Side-chain substitutions in a minibinder against FlgN

Target, the flagellar protein FlgN from Symbiobacterium: MSATKLLQEMIELTRAQIDHVIAGDVPAILEGAAEQERLLRELEKAPIDAEPAEIRRLHDELRAERNRLNDLLAMESARVDFMLRLLLGNNETKNPGYPSGKGRGGTLLNRRA

Starting binder, 81 residues: DEAEEKAKKRLKKTEKAKKKFEKMEKKMDEAMEKAEKELEDMDDPESLLKYVLITLSIGFVKRIIKVSIIVILLANVKLLQ

In silico complex, binder last:
Amino acid sequence: MSATKLLQEMIELTRAQIDHVIAGDVPAILEGAAEQERLLRELEKAPIDAEPAEIRRLHDELRAERNRLNDLLAMESARVDFMLRLLLGNNETKNPGYPSGKGRGGTLLNRRA
Amino acid sequence: DEAEEKAKKRLKKTEKAKKKFEKMEKKMDEAMEKAEKELEDMDDPESLLKYVLITLSIGFVKRIIKVSIIVILLANVKLLQ
Repeated sequence: MSATKLLQEMIELTRAQIDHVIAGDVPAILEGAAEQERLLRELEKAPIDAEPAEIRRLHDELRAERNRLNDLLAMESARVDFMLRLLLGNNETKNPGYPSGKGRGGTLLNRRA
Repeated sequence: DEAEEKAKKRLKKTEKAKKKFEKMEKKMDEAMEKAEKELEDMDDPESLLKYVLITLSIGFVKRIIKVSIIVILLANVKLLQ
């Protein structure tokens, strides 16, 4: 498979991964990572079939999709980390050494005005 | 109880791993930025693809680590539920 075809497949794979992250489909995310590794190995050996401008164009498009995926992964990591800390924070009130707001779970101070 | 103790231990380990990754990520980002700067002026398709591969490989490693951390955190959430 040629370098431009492989770059195009990587763009499509990255777009699919974005959809899998939005859907929270962990098995699909892992499968997509394995496929990306295969495509990288193939790209190392691929015949070069285009001028630098076309390669650069495809890489720019891939970079944009990759950046979107990375942002989504960072957001997902933060969300899960926050959920975990809430679960552990509830348990920490069992043995408080701090002025934690027991009885404040579920009370939110949105606006006073 | 025992589940809470395991979850706290895993969280501490995960936080240490995340700090190590942040240091690695900074170095990876510096390497990626350098490679992308070299890309801008290349007229040789073979050399251009070499630097494209470097950026894609760095990006892949970063992504694998992030996914691994998410999976570990999700396992911890399940342990507490």

The site is a long, mostly helical surface where nonpolar target residues such as L40, I55, V80 and L84 lie among charged ones such as R66, E76 and D81. All structures and outcomes here come from prediction, and none has been measured. Each design is built from, and compared with, the best so far, called the template.

1. Problem: Binder F60, in helix 2, rests against target A33, Q36, E37 and L40, while binder I64 grazes target A33. How does F60Y+I64V fare? Solution: It ranks about the same and is not kept. The tyrosine adds hydrogen bonds to target E37 and the A33 backbone, and the valine finds no steady partner. The added bonds bring no evident benefit.

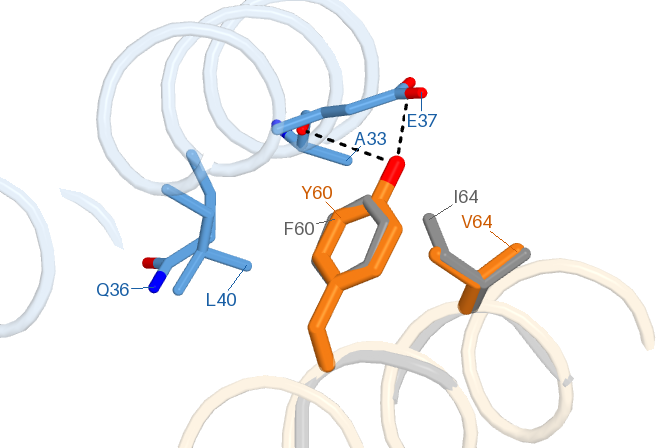
F60Y+I64V beside target A33, Q36, E37 and L40, with old side chains gray, new ones orange and target residues blue. These views use one predicted model apiece and draw its polar contacts as dashes; the description keeps to bonds found in a majority of the models.

2. Problem: Binder L11, in helix 1, touches target L88, and binder L56, in helix 2, touches target L40 and L62. What does L11Y+L56Y do? Solution: The ranking holds steady, so the template stays. Binder Y11 hydrogen-bonds to target D81, and both rings reach more neighbours. Binder E15 loses its salt bridge to target R85, perhaps cancelling those gains.

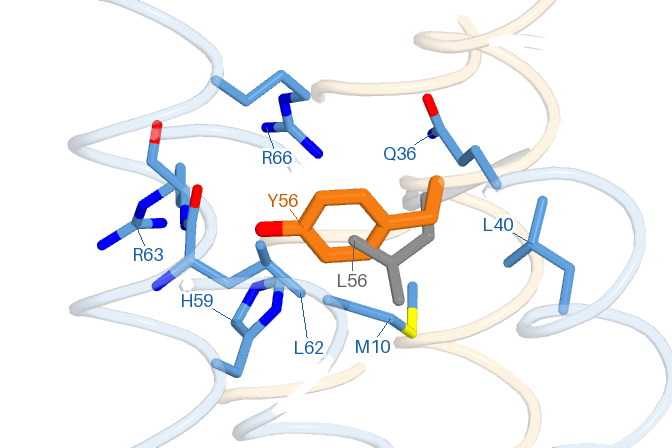
L56Y among target M10, L40, L62 and R66.

3. Problem: In helix 2, binder R63 hydrogen-bonds to target Q36 and lies against target L69 and L73. The binder's own L73 meets target V80 and D81. What follows from R63T+L73M? Solution: The design ranks level and is set aside. Threonine trades the arginine's contacts for a hydrogen bond to target N70, while methionine additionally reaches target S77 and L84.

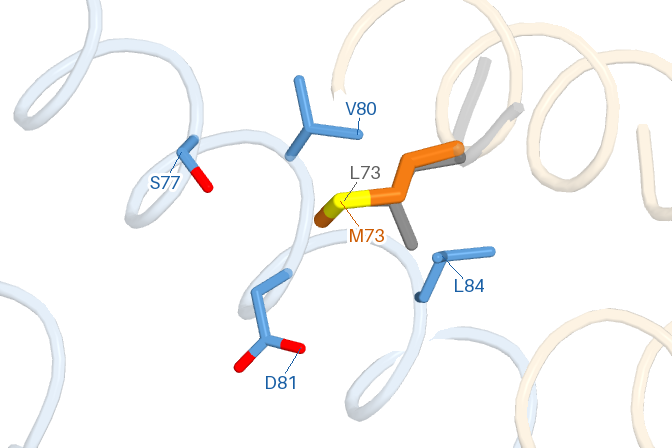
L73M near target S77, V80, D81 and L84.

4. Problem: Binder E36, in helix 1, forms salt bridges with target R63 and R66, and binder E46, in helix 2, touches target I48. How does E36D+E46K compare? Solution: It ranks much the same, leaving the template in place. The shorter aspartate hydrogen-bonds to target H59 instead, and lysine still touches target I48. Those salt bridges appear dispensable.

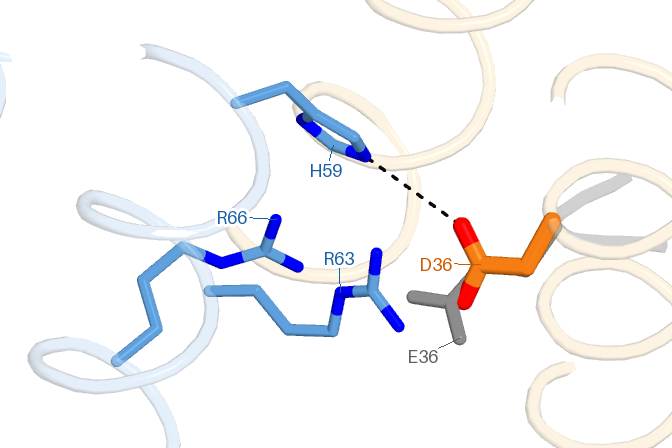
E36D with target H59, R63 and R66.

5. Problem: Binder L11 contacts target L88, and binder L73 contacts target V80 and D81. Where does L11H+L73M rank? Solution: It ranks better and becomes the template. Histidine still meets target L88, methinine aside from keeping target V80 now touches L84, and binder E15 loses its bridge to target R85. Flexible methionine may suit this nonpolar patch, but it also appeared in the level design 3, and neither substitution is tested alone.

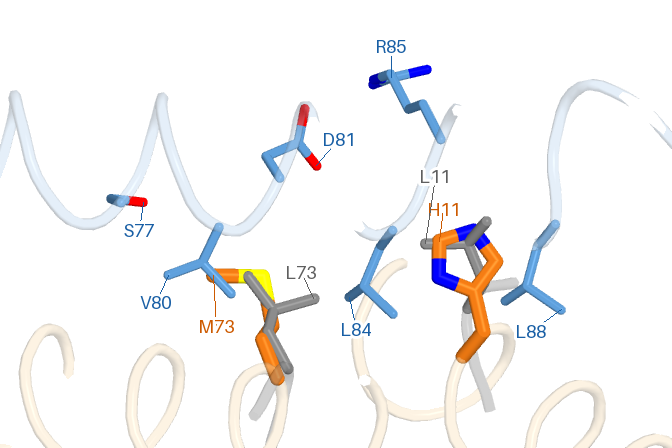
L11H+L73M facing target V80, D81, L84 and L88.

6. Problem: Binder L39, in helix 1, touches target H59 and makes a backbone hydrogen bond to target R56. Binder I70, in helix 2, sits against target L73 and S77. What comes of L39S+I70H? Solution: Rank and template are unchanged. The backbone bond survives, as it needs no particular side chain. Histidine touches target L73 and E76 and hydrogen-bonds to S77, but binder R63 and V67 leave target L73, possibly offsetting this.

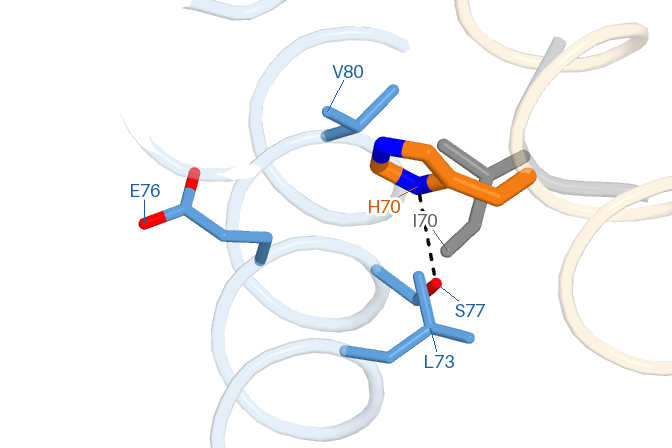
I70H beside target L73, E76 and S77.

7. Problem: In helix 2, binder L53 lies on target L43 and E44, and binder L74 on target V80. What is the effect of L53I+L74Y? Solution: The result is roughly a tie, and the template stands. Isoleucine keeps the same partners. Tyrosine adds target V26 and a hydrogen bond to target E76, suggesting there is room for a ring but little reward.

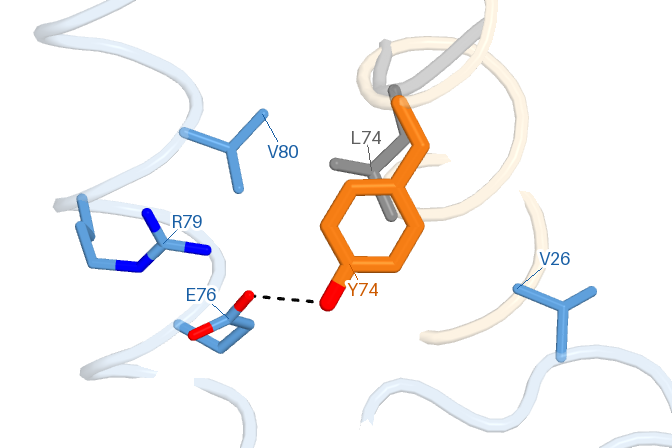
L74Y with target V26, E76 and V80.

8. Problem: Binder V52, in helix 2, touches target H59, and binder M73 touches target V80 and L84. How does V52Y+M73F fare? Solution: It ranks far worse and is dropped. Tyrosine extends to target I55 and R56, and phenylalanine to target D81. The added contacts do not explain the fall, though either rigid ring might crowd the helices.

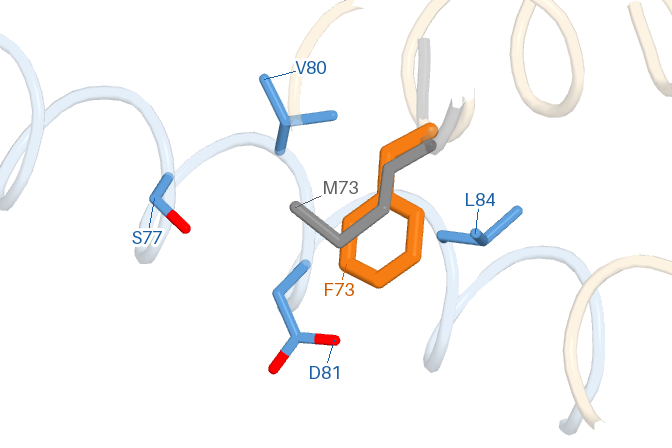
M73F near target V80, D81 and L84.

9. Problem: Binder L48, early in helix 2, nestles against target P52, I55 and R56, while binder L74 meets target V80. What does L48D+L74Y do? Solution: This design ranks far worse, and the template remains. No reliable placement is predicted, so new contacts cannot be read. Since design 7 tolerated L74Y, the likelier cause is L48D, which puts a charge against a largely nonpolar patch.

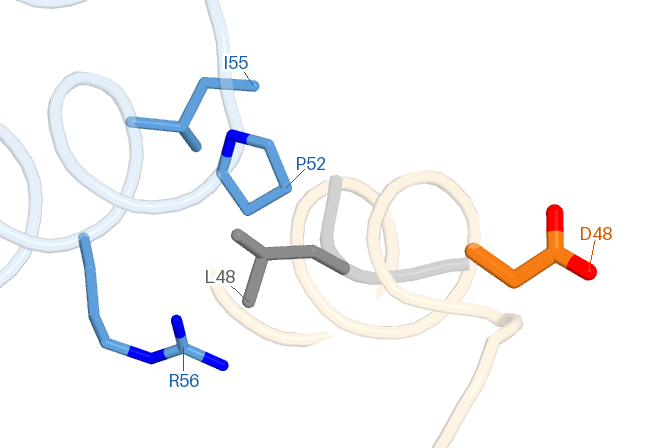
L48D laid onto the template's pose, beside target P52, I55 and R56.

10. Problem: Binder E40, in helix 1, makes a backbone hydrogen bond to target R56, and binder N76, in helix 2, touches target L84. How does E40A+N76V compare? Solution: It ranks alongside the template and is not adopted. Alanine only brushes target R56, and valine keeps target L84, so neither polar side chain seems essential.

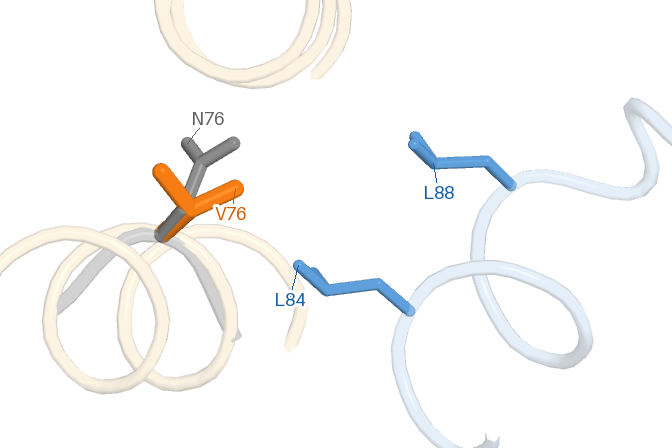
N76V with target L84 and L88.

11. Problem: Binder E15, in helix 1, sits near the like-charged target D81, and binder M73 touches target V80 and L84. Where does E15Q+M73F rank? Solution: It ranks worse and is discarded. Glutamine hydrogen-bonds to target D81 and phenylalanine also reaches it, while binder K18 loses its salt bridge there. Both designs with M73F fall, which casts suspicion on the ring without isolating it.

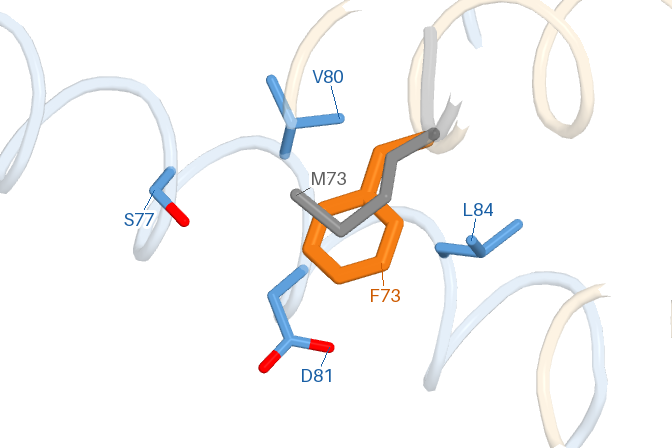
M73F facing target S77, V80, D81 and L84.

12. Problem: Binder F60 contacts target A33, Q36, E37 and L40, and binder L80, ending helix 2, contacts target L87 and L88. What follows from F60Y+L80T? Solution: The ranking barely moves, and the template stays. Both positions keep their partners, and tyrosine again bonds to the target A33 backbone. As in design 1, its hydroxyl seems to add little.

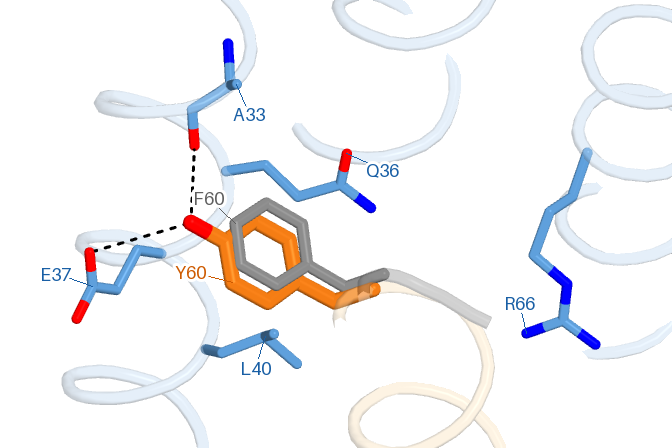
F60Y among target A33, Q36, E37 and L40.

13. Problem: Binder K8, in helix 1, skims target L88 and N91, while binder E40 has its backbone bond to target R56. What do the charge reversals K8E+E40R do? Solution: They rank about even and are not retained. Glutamate grazes target L88 and arginine preserves the backbone bond, so charge probably matters little at these positions.

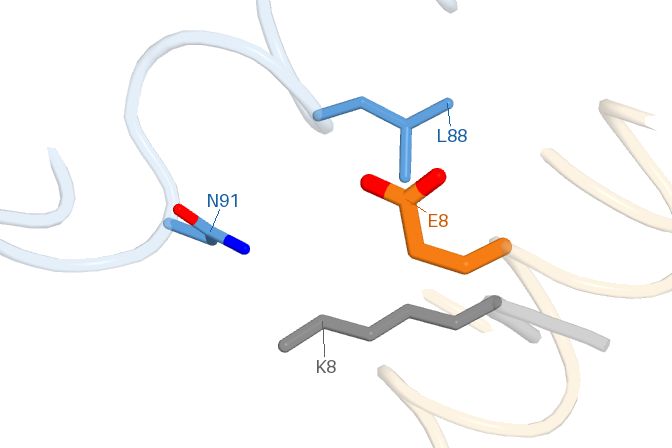
K8E near target L88 and N91.

14. Problem: Binder F60 spans target A33, Q36, E37 and L40, and binder L74 touches target V80. How does F60L+L74I fare? Solution: It ranks about equal, so the template holds. Leucine gives up only target A33, and isoleucine keeps target V80. Binder position 60 apparently does not require an aromatic ring.

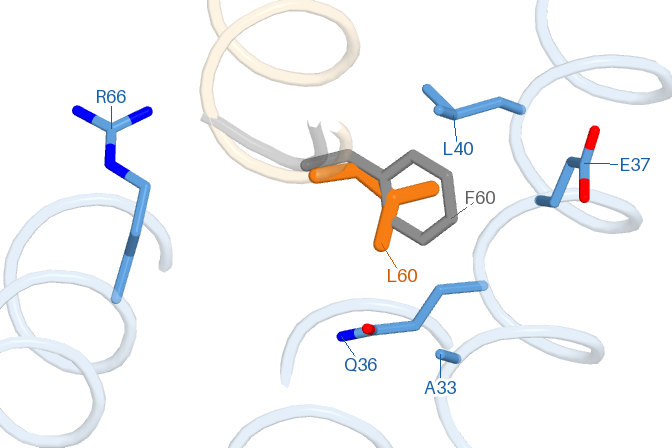
F60L beside target A33, Q36, E37 and L40.

15. Problem: Binder H11 leans on target L88, and binder E46 on target I48. What comes of H11M+E46M? Solution: With no real change in rank, the template continues. Binder M11 shifts to target L84 and R85, binder M46 keeps target I48, and binder E15 regains its bridge to target R85. Histidine thus seems replaceable.

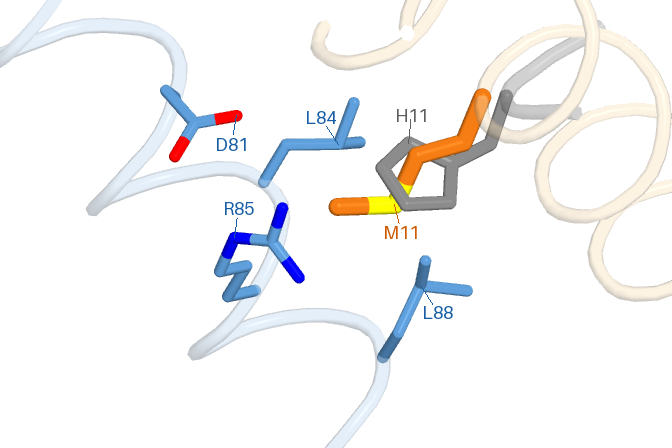
H11M with target L84, R85 and L88.

16. Problem: Binder G59, in helix 2, scarcely reaches target R66, and binder I70 contacts target L73 and S77. Where does G59D+I70Y rank? Solution: It ranks better and becomes the template. Aspartate forms a salt bridge with target R66 and hydrogen bonds with target Q36 and N70. Tyrosine covers target L73, E76, S77 and V80, hydrogen-bonding to E76. Filling a polar gap and broadening the packing may both help, but their shares cannot be separated.

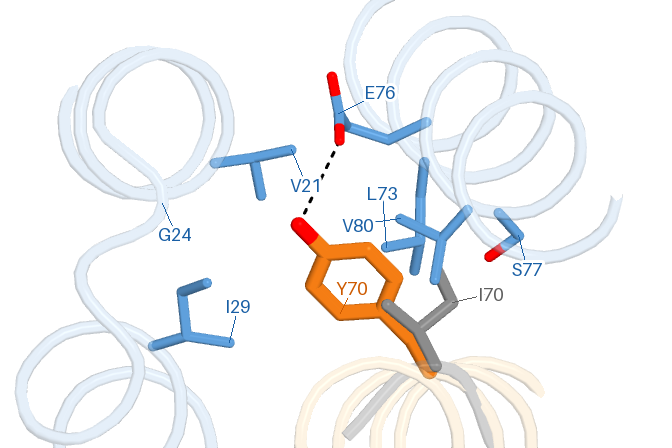
I70Y among target L73, E76, S77 and V80.

Design 16 is the best overall. It carries L11H+G59D+I70Y+L73M, ranks better than the start and has a confidently predicted interface.

Its sequence: DEAEEKAKKRHKKTEKAKKKFEKMEKKMDEAMEKAEKELEDMDDPESLLKYVLITLSIDFVKRIIKVSIYVIMLANVKLLQ

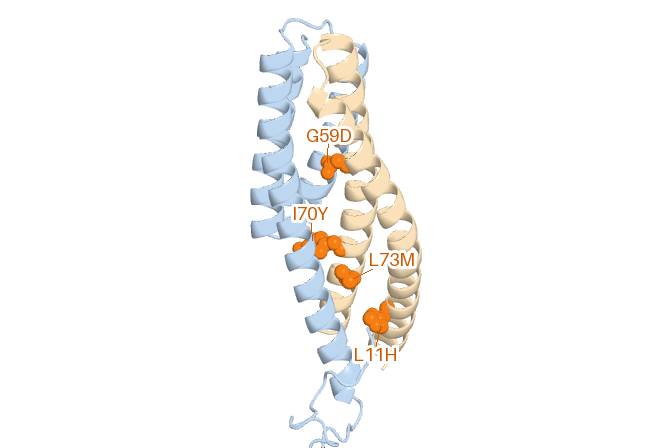
The final complex, with the target pale blue, the binder pale orange and side chains that differ from the start as orange spheres.

Against FlgN, the predictions favor a binder whose helix 2 carries most of the interface. Nonpolar binder residues L48, L49, V52, L53, L56, F60, L74, V77 and L80 line the target, with leucine or tyrosine also tolerated at position 60. The favored design adds an acid at binder position 59 facing target R66, a tyrosine at 70 reaching target E76, and a flexible methionine at 73. From helix 1, binder H11 covers target L84 and L88, and binder K18 pairs with target D81.

The predictions argue against aspartate at binder position 48, phenylalanine at 73 and possibly tyrosine at 52, although each was tried only with a second substitution. Extra contacts alone are a poor guide, since new hydrogen bonds at binder positions 60 and 74 came with no gain in predicted binding.